Substitutions in a helical minibinder against a VapC family toxin

The target was a type II toxin-antitoxin system VapC family toxin from Bacteroidota: MGTRYLVDTNVIIDYLENKLPENAIAFLDSLEMQLSIISRIELLAWPKIGHQQLNELNGFISVSRVFNLAEDVVLKIIEIRKLYSIKLPDAIIAATALANNLISITRNTADFKRIQNLEVLNPWAIS

The starting binder was a 66-residue minibinder: MEEIYERLERYIRAFREGKGTPGMYRFARFAVKALKREGLLTPEEIERFEWVIRRFRREYRRRRRQ

Predicted starting complex, target first:
């Protein structure tokens, strides 16, 4: 059951572009794809994306679970921003993971590991 | 879910015609999973779609190893 993970924007990009190691791709293939609303925004707002790529990206997002900014997530974002010096998009992802008891899949482990109670997995470190 | 099913059918045809992409493959895997969970695929559709997707995956992995 692959519902315990929240995948950050950069990992989604690397996954879709086949830039991850084969074992990481196989792992992500096994999940139910889950991402934050901020990741949807960042993906769809990419200024140089081609028409076919955008169509495929919209398709990918349509079969993913996108976590919106519910009030409990908003309050957690505020808490994180008061306690840690991290950028707002990363705080949104971290807060979403914490509020929903998810493991954050990210390459930015330095910032995310400092956050209390947040579980972090780096796809490049999957054996 | 009707839009997901229609896109899945288009991508399955693309795979059969040799026009599939890695992005289409990733959509197709998650789409079949989602549609099965909702009870929106017949057993015959599941078998057909999964066979085409597995065949594309084998060809895709062969290309990566080269």
């Amino acid at each position: 059951m692959g519902t315990r993970y929240l995948v950050d924007t950069n990992v989604i990009i690397d996954y879709l572009e086949n830039k991850l190691p084969e074992n990481a791709i196989a792992f992500l293939d096994s999940l139910e794809m889950q991402l934050s609303i901020i990741s949807r925004i960042e993906l769809l707002a990419w200024p140089k994306i081609g028409h076919q790529q955008l169509n495929e990206l919209n398709g990918f997002i349509s079969v993913s679970r996108v976590f919106n900014l519910a009030e409990d997530v908003v309050l957690k974002i505020i808490e994180i921003r008061k306690l840690y010096s991290i950028k707002l998009p990363d705080a949104i992802i971290a807060a979403t993971a914490l509020a929903n008891n998810l493991i954050s899949i990210t390459r930015n482990t330095a910032d995310f590991k400092r956050i209390q109670n947040l579980e972090v997995l780096n796809p490049w470190a999957i054996s | 879910m009707e839009e997901i099913y229609e896109r899945l059918e288009r991508y399955i045809r693309a795979f059969r015609e040799g026009k599939g992409t890695p992005g289409m493959y990733r959509f197709a895997r998650f789409a079949v999973k989602a549609l099965k969970r909702e009870g929106l695929l017949t057993p015959e559709e599941i078998e057909r779609f999964e066979w085409v997707i597995r065949r594309f995956r084998r060809e895709y992995r062969r290309r990566r190893r080269q």

The target site combined a largely hydrophobic patch (Tyr15, Leu16, Met33, Phe60, Val63) with polar neighbors (Asn18, Glu22, Asp29, Glu32, Asn55, Glu56). The binder laid its second helix across it, flanked by its first and third. All structures and binding outcomes here were computed, not measured. Each mutant was compared with the parent sequence, the best design up to that point.

The first mutant changed phenylalanine 30 to tyrosine, in the binder's second helix, where the ring packed against target Tyr15, Met33, Phe60 and Val63. Predicted binding was about tied with the parent's, which was kept. Tyrosine retained that packing, touched target Glu32 and hydrogen-bonded to the backbone of Leu28 and Leu31, perhaps only repaying the cost of taking its hydroxyl out of water.

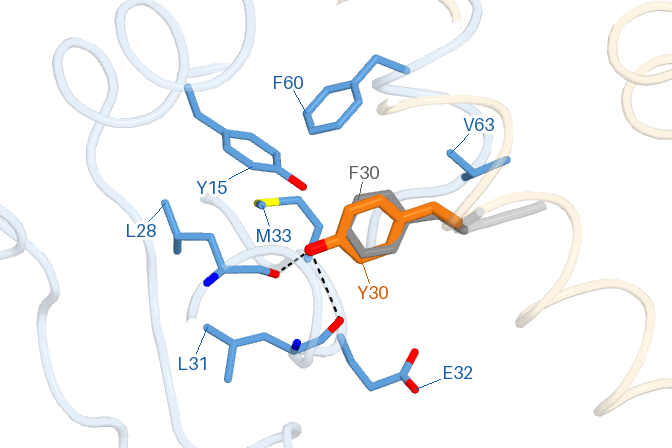
Phenylalanine 30 to tyrosine near target Tyr15, Met33, Phe60 and Val63, with the old side chain gray, the new one orange and target residues blue. Each close-up shows one of several predicted models, with close polar atoms joined by dashes; some don't hold up in repeat predictions, and the text doesn't count them.

Next came isoleucine 4 to glycine with proline 22 to glycine. Ile4, in the first helix, rested on target Val63, while Pro22, in the second, grazed target Asn18. Predicted affinity was lower, and no reliable complex emerged. Lost packing or added helix flexibility could have been responsible.

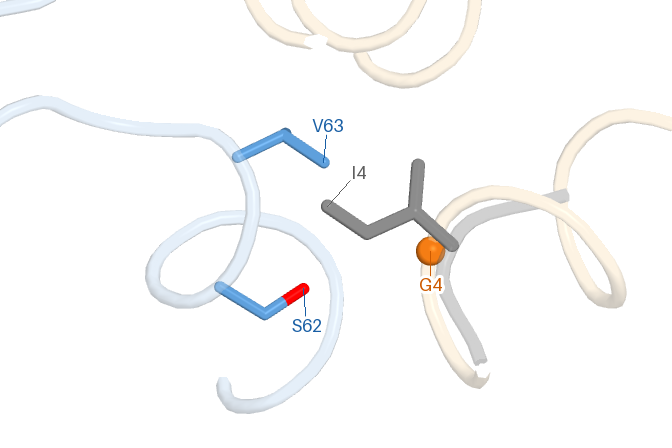
Isoleucine 4 to glycine beside target Ser62 and Val63.

Arginine 7 to valine altered a first-helix residue that hydrogen-bonded to the side chain and backbone of target Asn55 and lay against Gly59. It diminished predicted binding and left the binder's placement uncertain. Short, nonpolar valine could not supply those bonds.

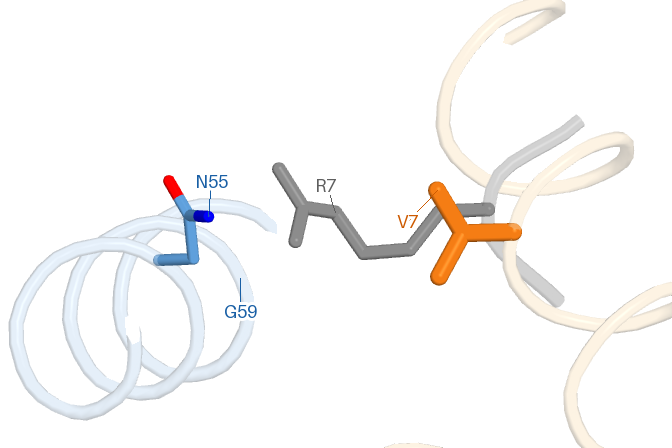
Arginine 7 to valine beside target Asn55 and Gly59.

Tyrosine 11 to lysine replaced a first-helix ring that only brushed target Asn55 and Glu56. This mutant was predicted to bind worse and had no dependable binding geometry. Such faint contacts did not explain the loss.

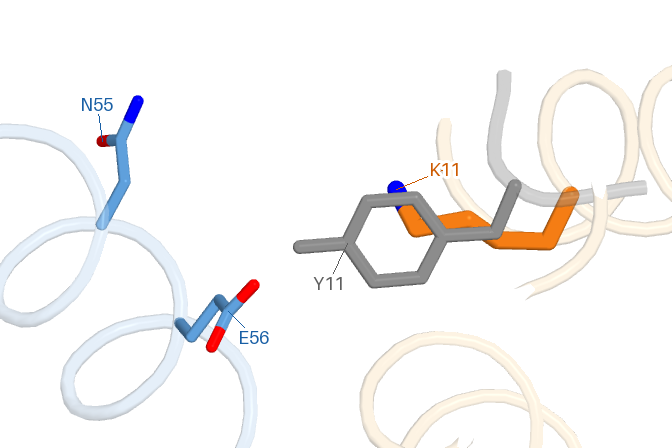
Tyrosine 11 to lysine beside target Asn55 and Glu56.

Arginine 64 to alanine shortened a third-helix residue that salt-bridged to target Glu22 and hydrogen-bonded to the backbone of Asn18 and Leu20. Predicted binding held roughly steady, and the parent stayed. Alanine made no lasting contact, and binder Tyr60 stopped packing on target Asn18, suggesting that these peripheral interactions contributed little.

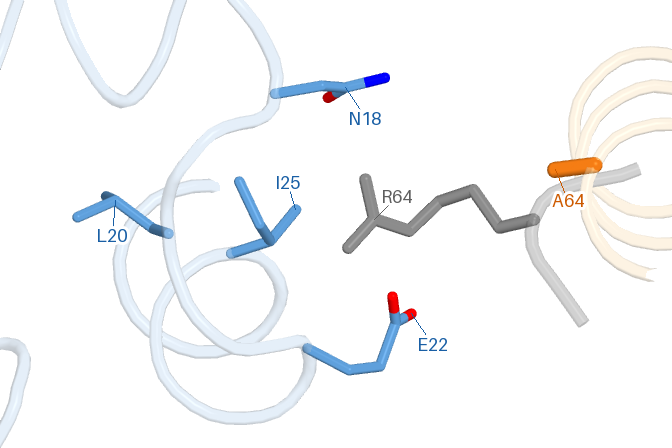
Arginine 64 to alanine near target Asn18, Leu20 and Glu22.

Arginine 7 to serine was paired with arginine 61 to phenylalanine. Arg7 held target Asn55, and Arg61, in the third helix, formed a salt bridge with target Glu22. Computed affinity went down, with no trustworthy model of the complex. Serine was probably too short to replace Arg7, though the two effects could not be separated.

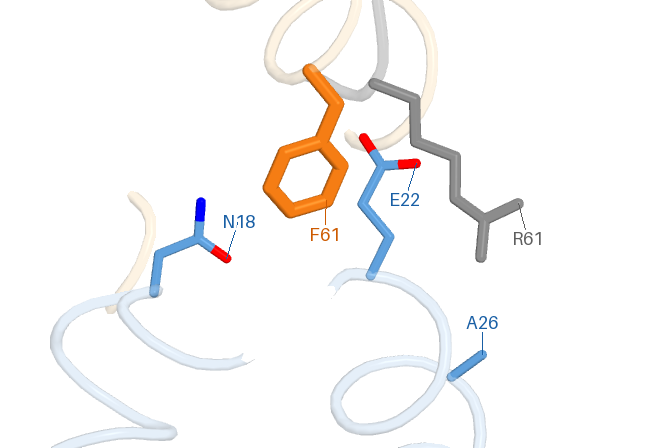
Arginine 61 to phenylalanine near target Asn18 and Glu22.

Glycine 23 to threonine added a side chain early in the second helix, where the binder scarcely reached target Glu56. The prediction favored the mutant by a wide margin, and it became the parent sequence. Thr23 packed against target Glu56, as its neighbor Met24 now did too. Threonine probably filled a gap and may have steadied the helix.

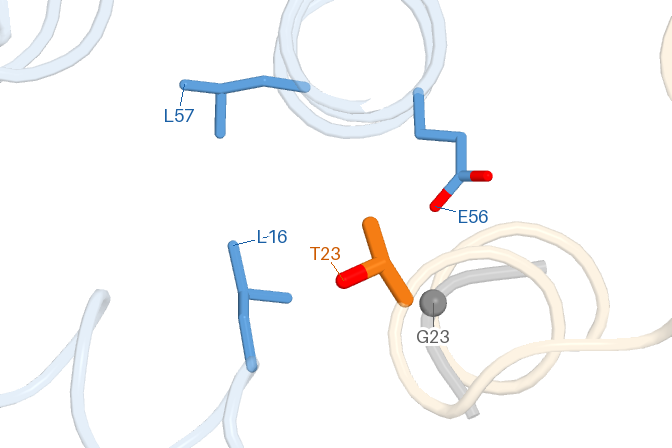
Glycine 23 to threonine among target Leu16, Glu56 and Leu57.

Tyrosine 11 to phenylalanine came with arginine 37 to proline. Tyr11 skimmed target Asn55 and Glu56, and Arg37, late in the second helix, salt-bridged to target Glu32. Predicted affinity was far lower. Neither new residue held a contact. Proline removed the charge and may have distorted the helix, but the missing tyrosine hydroxyl could also have mattered.

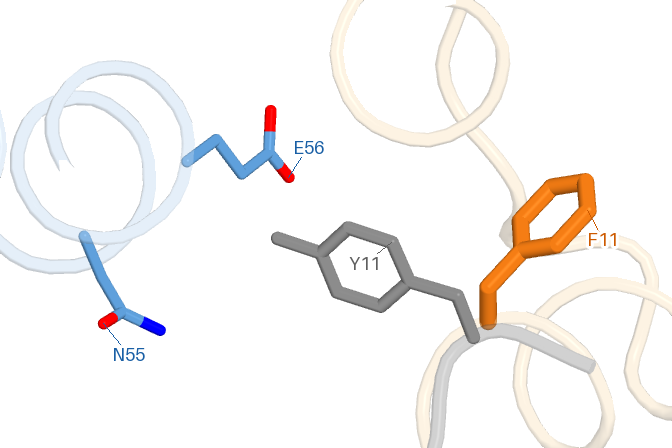
Tyrosine 11 to phenylalanine beside target Asn55 and Glu56.

Arginine 61 to tyrosine changed a residue that, in this parent, hardly met target Glu22. It made little difference to predicted binding and was not kept. Tyr61 packed against and hydrogen-bonded to target Asn18, while binder Arg64 lost its bond to the target Leu20 backbone, possibly an even trade.

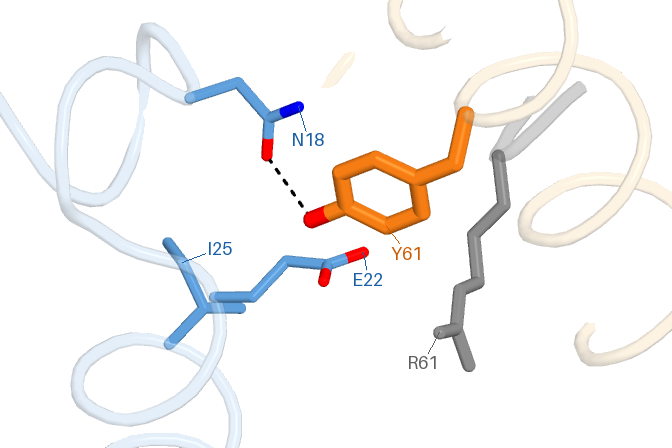
Arginine 61 to tyrosine near target Asn18, Glu22 and Ile25.

Arginine 7 to lysine was combined with arginine 26 to methionine. Arg7 bonded to target Asn55, while Arg26, in the second helix, lay on target Tyr15, Leu16 and Phe60 and hydrogen-bonded to Asn18. The mutant was expected to bind far worse. Both replacements kept their packing but lost their hydrogen bonds, and binder Phe30 left target Tyr15. New packing by binder Pro22 and Thr23 apparently could not compensate, although the loss could not be assigned to either substitution.

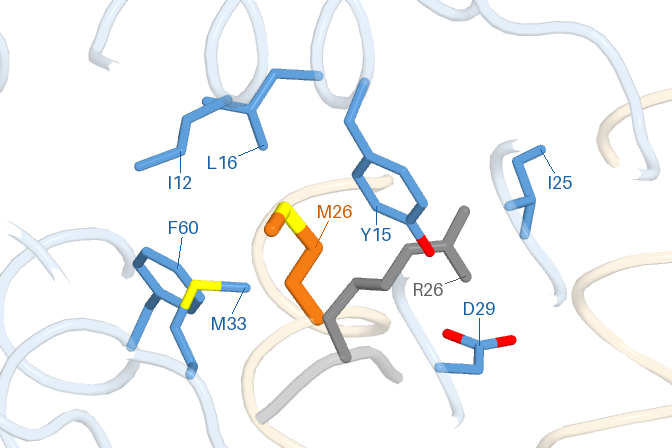
Arginine 26 to methionine near target Tyr15, Leu16, Asp29 and Phe60.

Arginine 7 to phenylalanine put a ring in place of the side chain contacting target Asn55 and Gly59. Predicted binding declined sharply, and the binder could not be placed with confidence. Together with the valine, serine and lysine mutants, this suggested a need for arginine's reach and multiple hydrogen-bond donors, rather than bulk or charge alone.

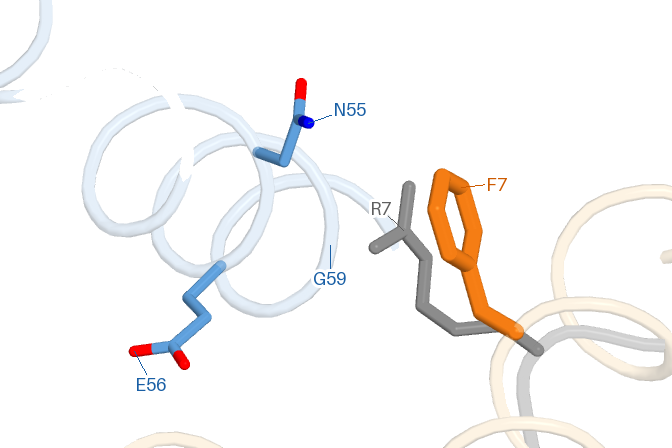
Arginine 7 to phenylalanine near target Asn55, Glu56 and Gly59.

Alanine 34 to leucine enlarged a second-helix residue with no stable target contact. Computed affinity went up, and this mutant became the parent. Leu34 reached target Val63, probably extending the hydrophobic contact made by binder Phe27 and Phe30. Binder Arg64 lost its bond to the target Leu20 backbone.

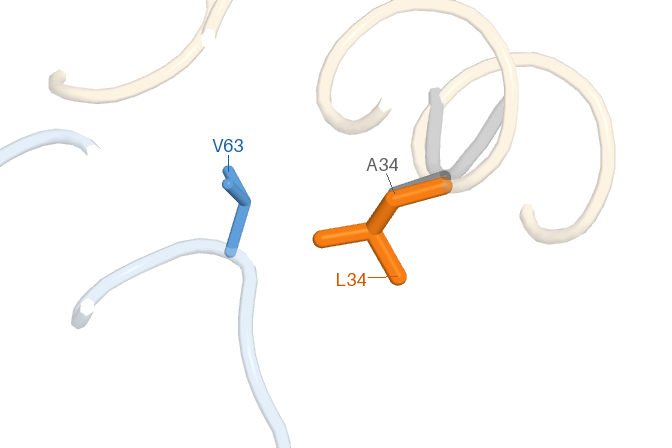
Alanine 34 to leucine beside target Val63.

Arginine 29 to glutamate and arginine 37 to glutamate reversed two second-helix charges that paired with target Asp29 and Glu32, respectively. The prediction strongly favored the parent. The binder docked differently, with its Glu29 making no persistent contact and its Glu37 lying against target Gln52, near the like-charged Glu56. This acidic surface had probably repelled the new carboxylates.

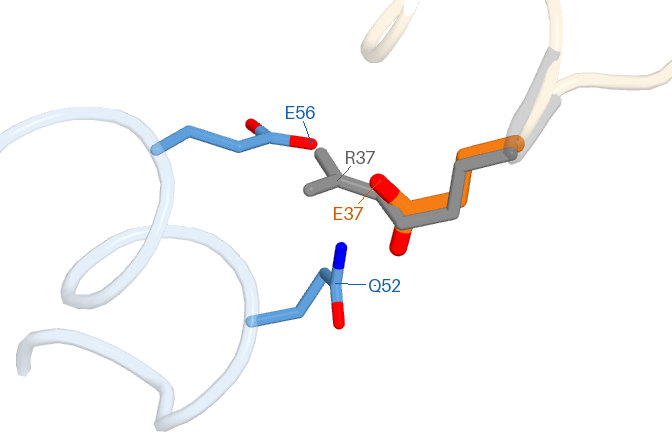
Arginine 37 to glutamate near target Gln52 and Glu56, with the old binder superimposed on the new pose.

Proline 22 to serine accompanied arginine 61 to phenylalanine. Pro22 lightly touched target Leu16 and Asn18, and Arg61 was salt-bridged to target Glu22. Predicted affinity was higher, and both substitutions were carried forward. Ser22 hydrogen-bonded to target Asn18 and the Leu16 backbone, Phe61 packed against Asn18, and Thr23 gained contact with Leu16. Serine offered donors that proline lacked, but either substitution could have produced the gain.

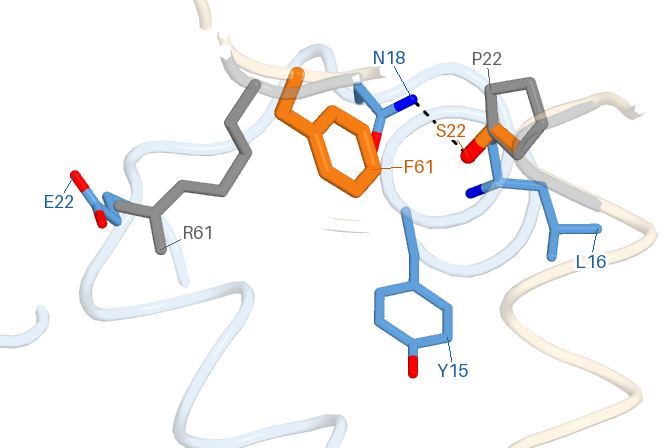
Proline 22 to serine and arginine 61 to phenylalanine near target Leu16, Asn18 and Glu22.

Serine 22 to asparagine was tried with tyrosine 25 to phenylalanine, both in the second helix. Ser22 bonded to target Leu16 and Asn18, whereas Tyr25 grazed target Asp29. Predicted binding was essentially unchanged, so the parent remained. Asn22 bonded to the backbone of target Tyr15 and Leu16, Phe25 held no contact, and binder Arg26 lost its bond to target Asn18. One set of polar contacts seemingly replaced another.

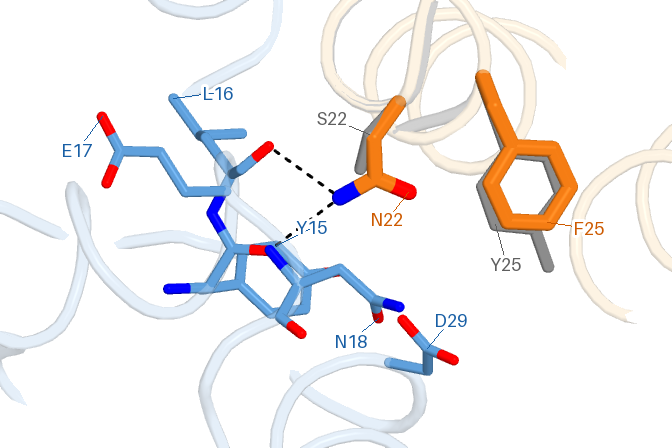
Serine 22 to asparagine and tyrosine 25 to phenylalanine near target Tyr15, Leu16, Asn18 and Asp29.

Phenylalanine 27 to leucine replaced a second-helix ring lying over target Gly59, Phe60 and Val63. The mutant was expected to bind much worse and yielded no convincing complex. Leucine probably could not cover the flat surface left by target Gly59 as a ring did.

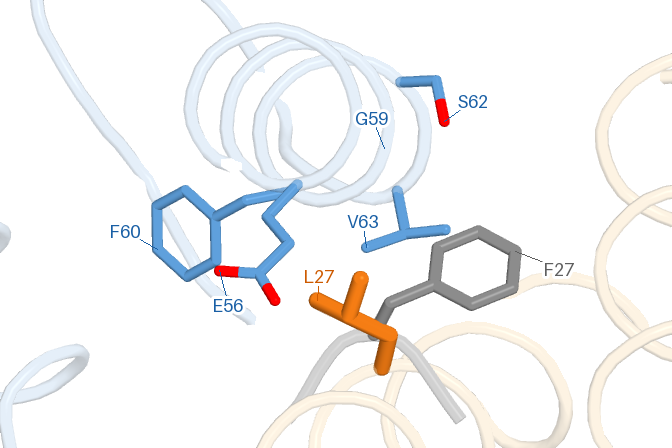
Phenylalanine 27 to leucine near target Gly59, Phe60 and Val63.

Lysine 33 to arginine came with glutamine 66 to glutamate. Lys33, in the second helix, bonded to the backbone of target Asp29 and Leu31, while the terminal Gln66 had no regular partner. Predicted binding stayed about level, and neither was kept. Arg33 made the same bonds, suggesting that either long donor served. Glu66 remained free, and binder Leu34 lost contact with target Val63.

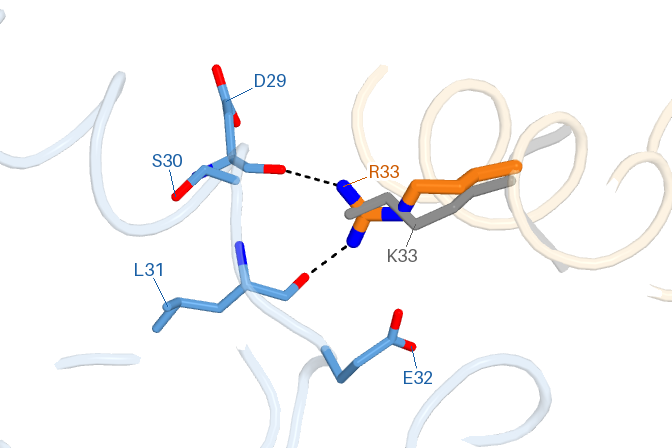
Lysine 33 to arginine near target Asp29, Leu31 and Glu32.

Methionine 24 to isoleucine was combined with alanine 31 to phenylalanine, both in the second helix. Met24 packed against target Glu56, and Ala31 just reached target Val63. Computed affinity fell steeply, with no reliable binding geometry. The ring may have crowded the interface or the binder's core, or branched isoleucine may have fitted poorly.

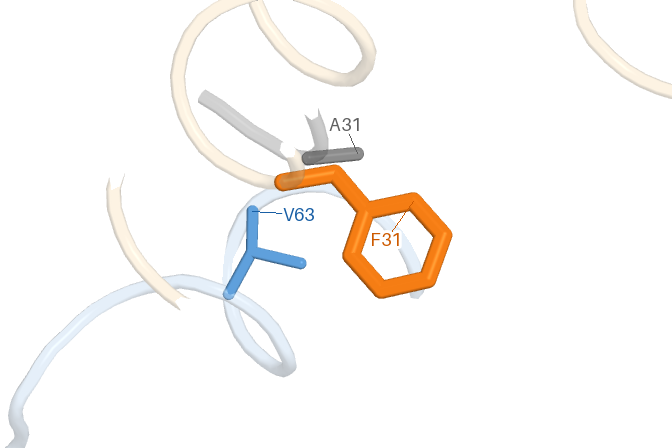
Alanine 31 to phenylalanine beside target Val63.

The best design carried proline 22 to serine, glycine 23 to threonine, alanine 34 to leucine and arginine 61 to phenylalanine. It had a confidently modelled interface and was predicted to bind far better than the starting binder: MEEIYERLERYIRAFREGKGTSTMYRFARFAVKLLKREGLLTPEEIERFEWVIRRFRREYFRRRRQ

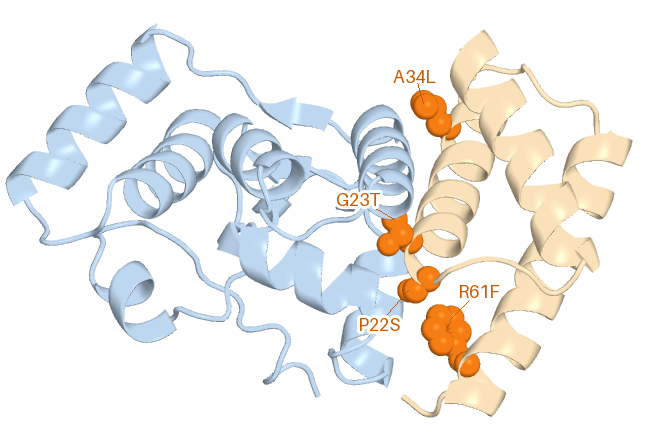
The final complex, with the target pale blue, the binder pale orange and side chains that differ from the start as orange spheres.

Overall, the predictions favored binder Phe27 and an aromatic residue at 30 on the target's hydrophobic patch, with Leu34 extending the packing at target Val63 and Thr23 filling the space by target Glu56. Around that center, they favored Arg7 facing target Asn55 and a lysine or arginine at 33 for the target backbone. Evidence from paired substitutions also supported arginines at binder positions 26, 29 and 37, near target Asn18, Asp29 and Glu32, and a small polar residue at 22. Binder positions 61 and 64 were more tolerant. The predictions argued against replacing Arg7 or Phe27 and, less directly, against acidic residues facing the target's carboxylates, new glycines or prolines within helices, and a bulky ring at binder position 31.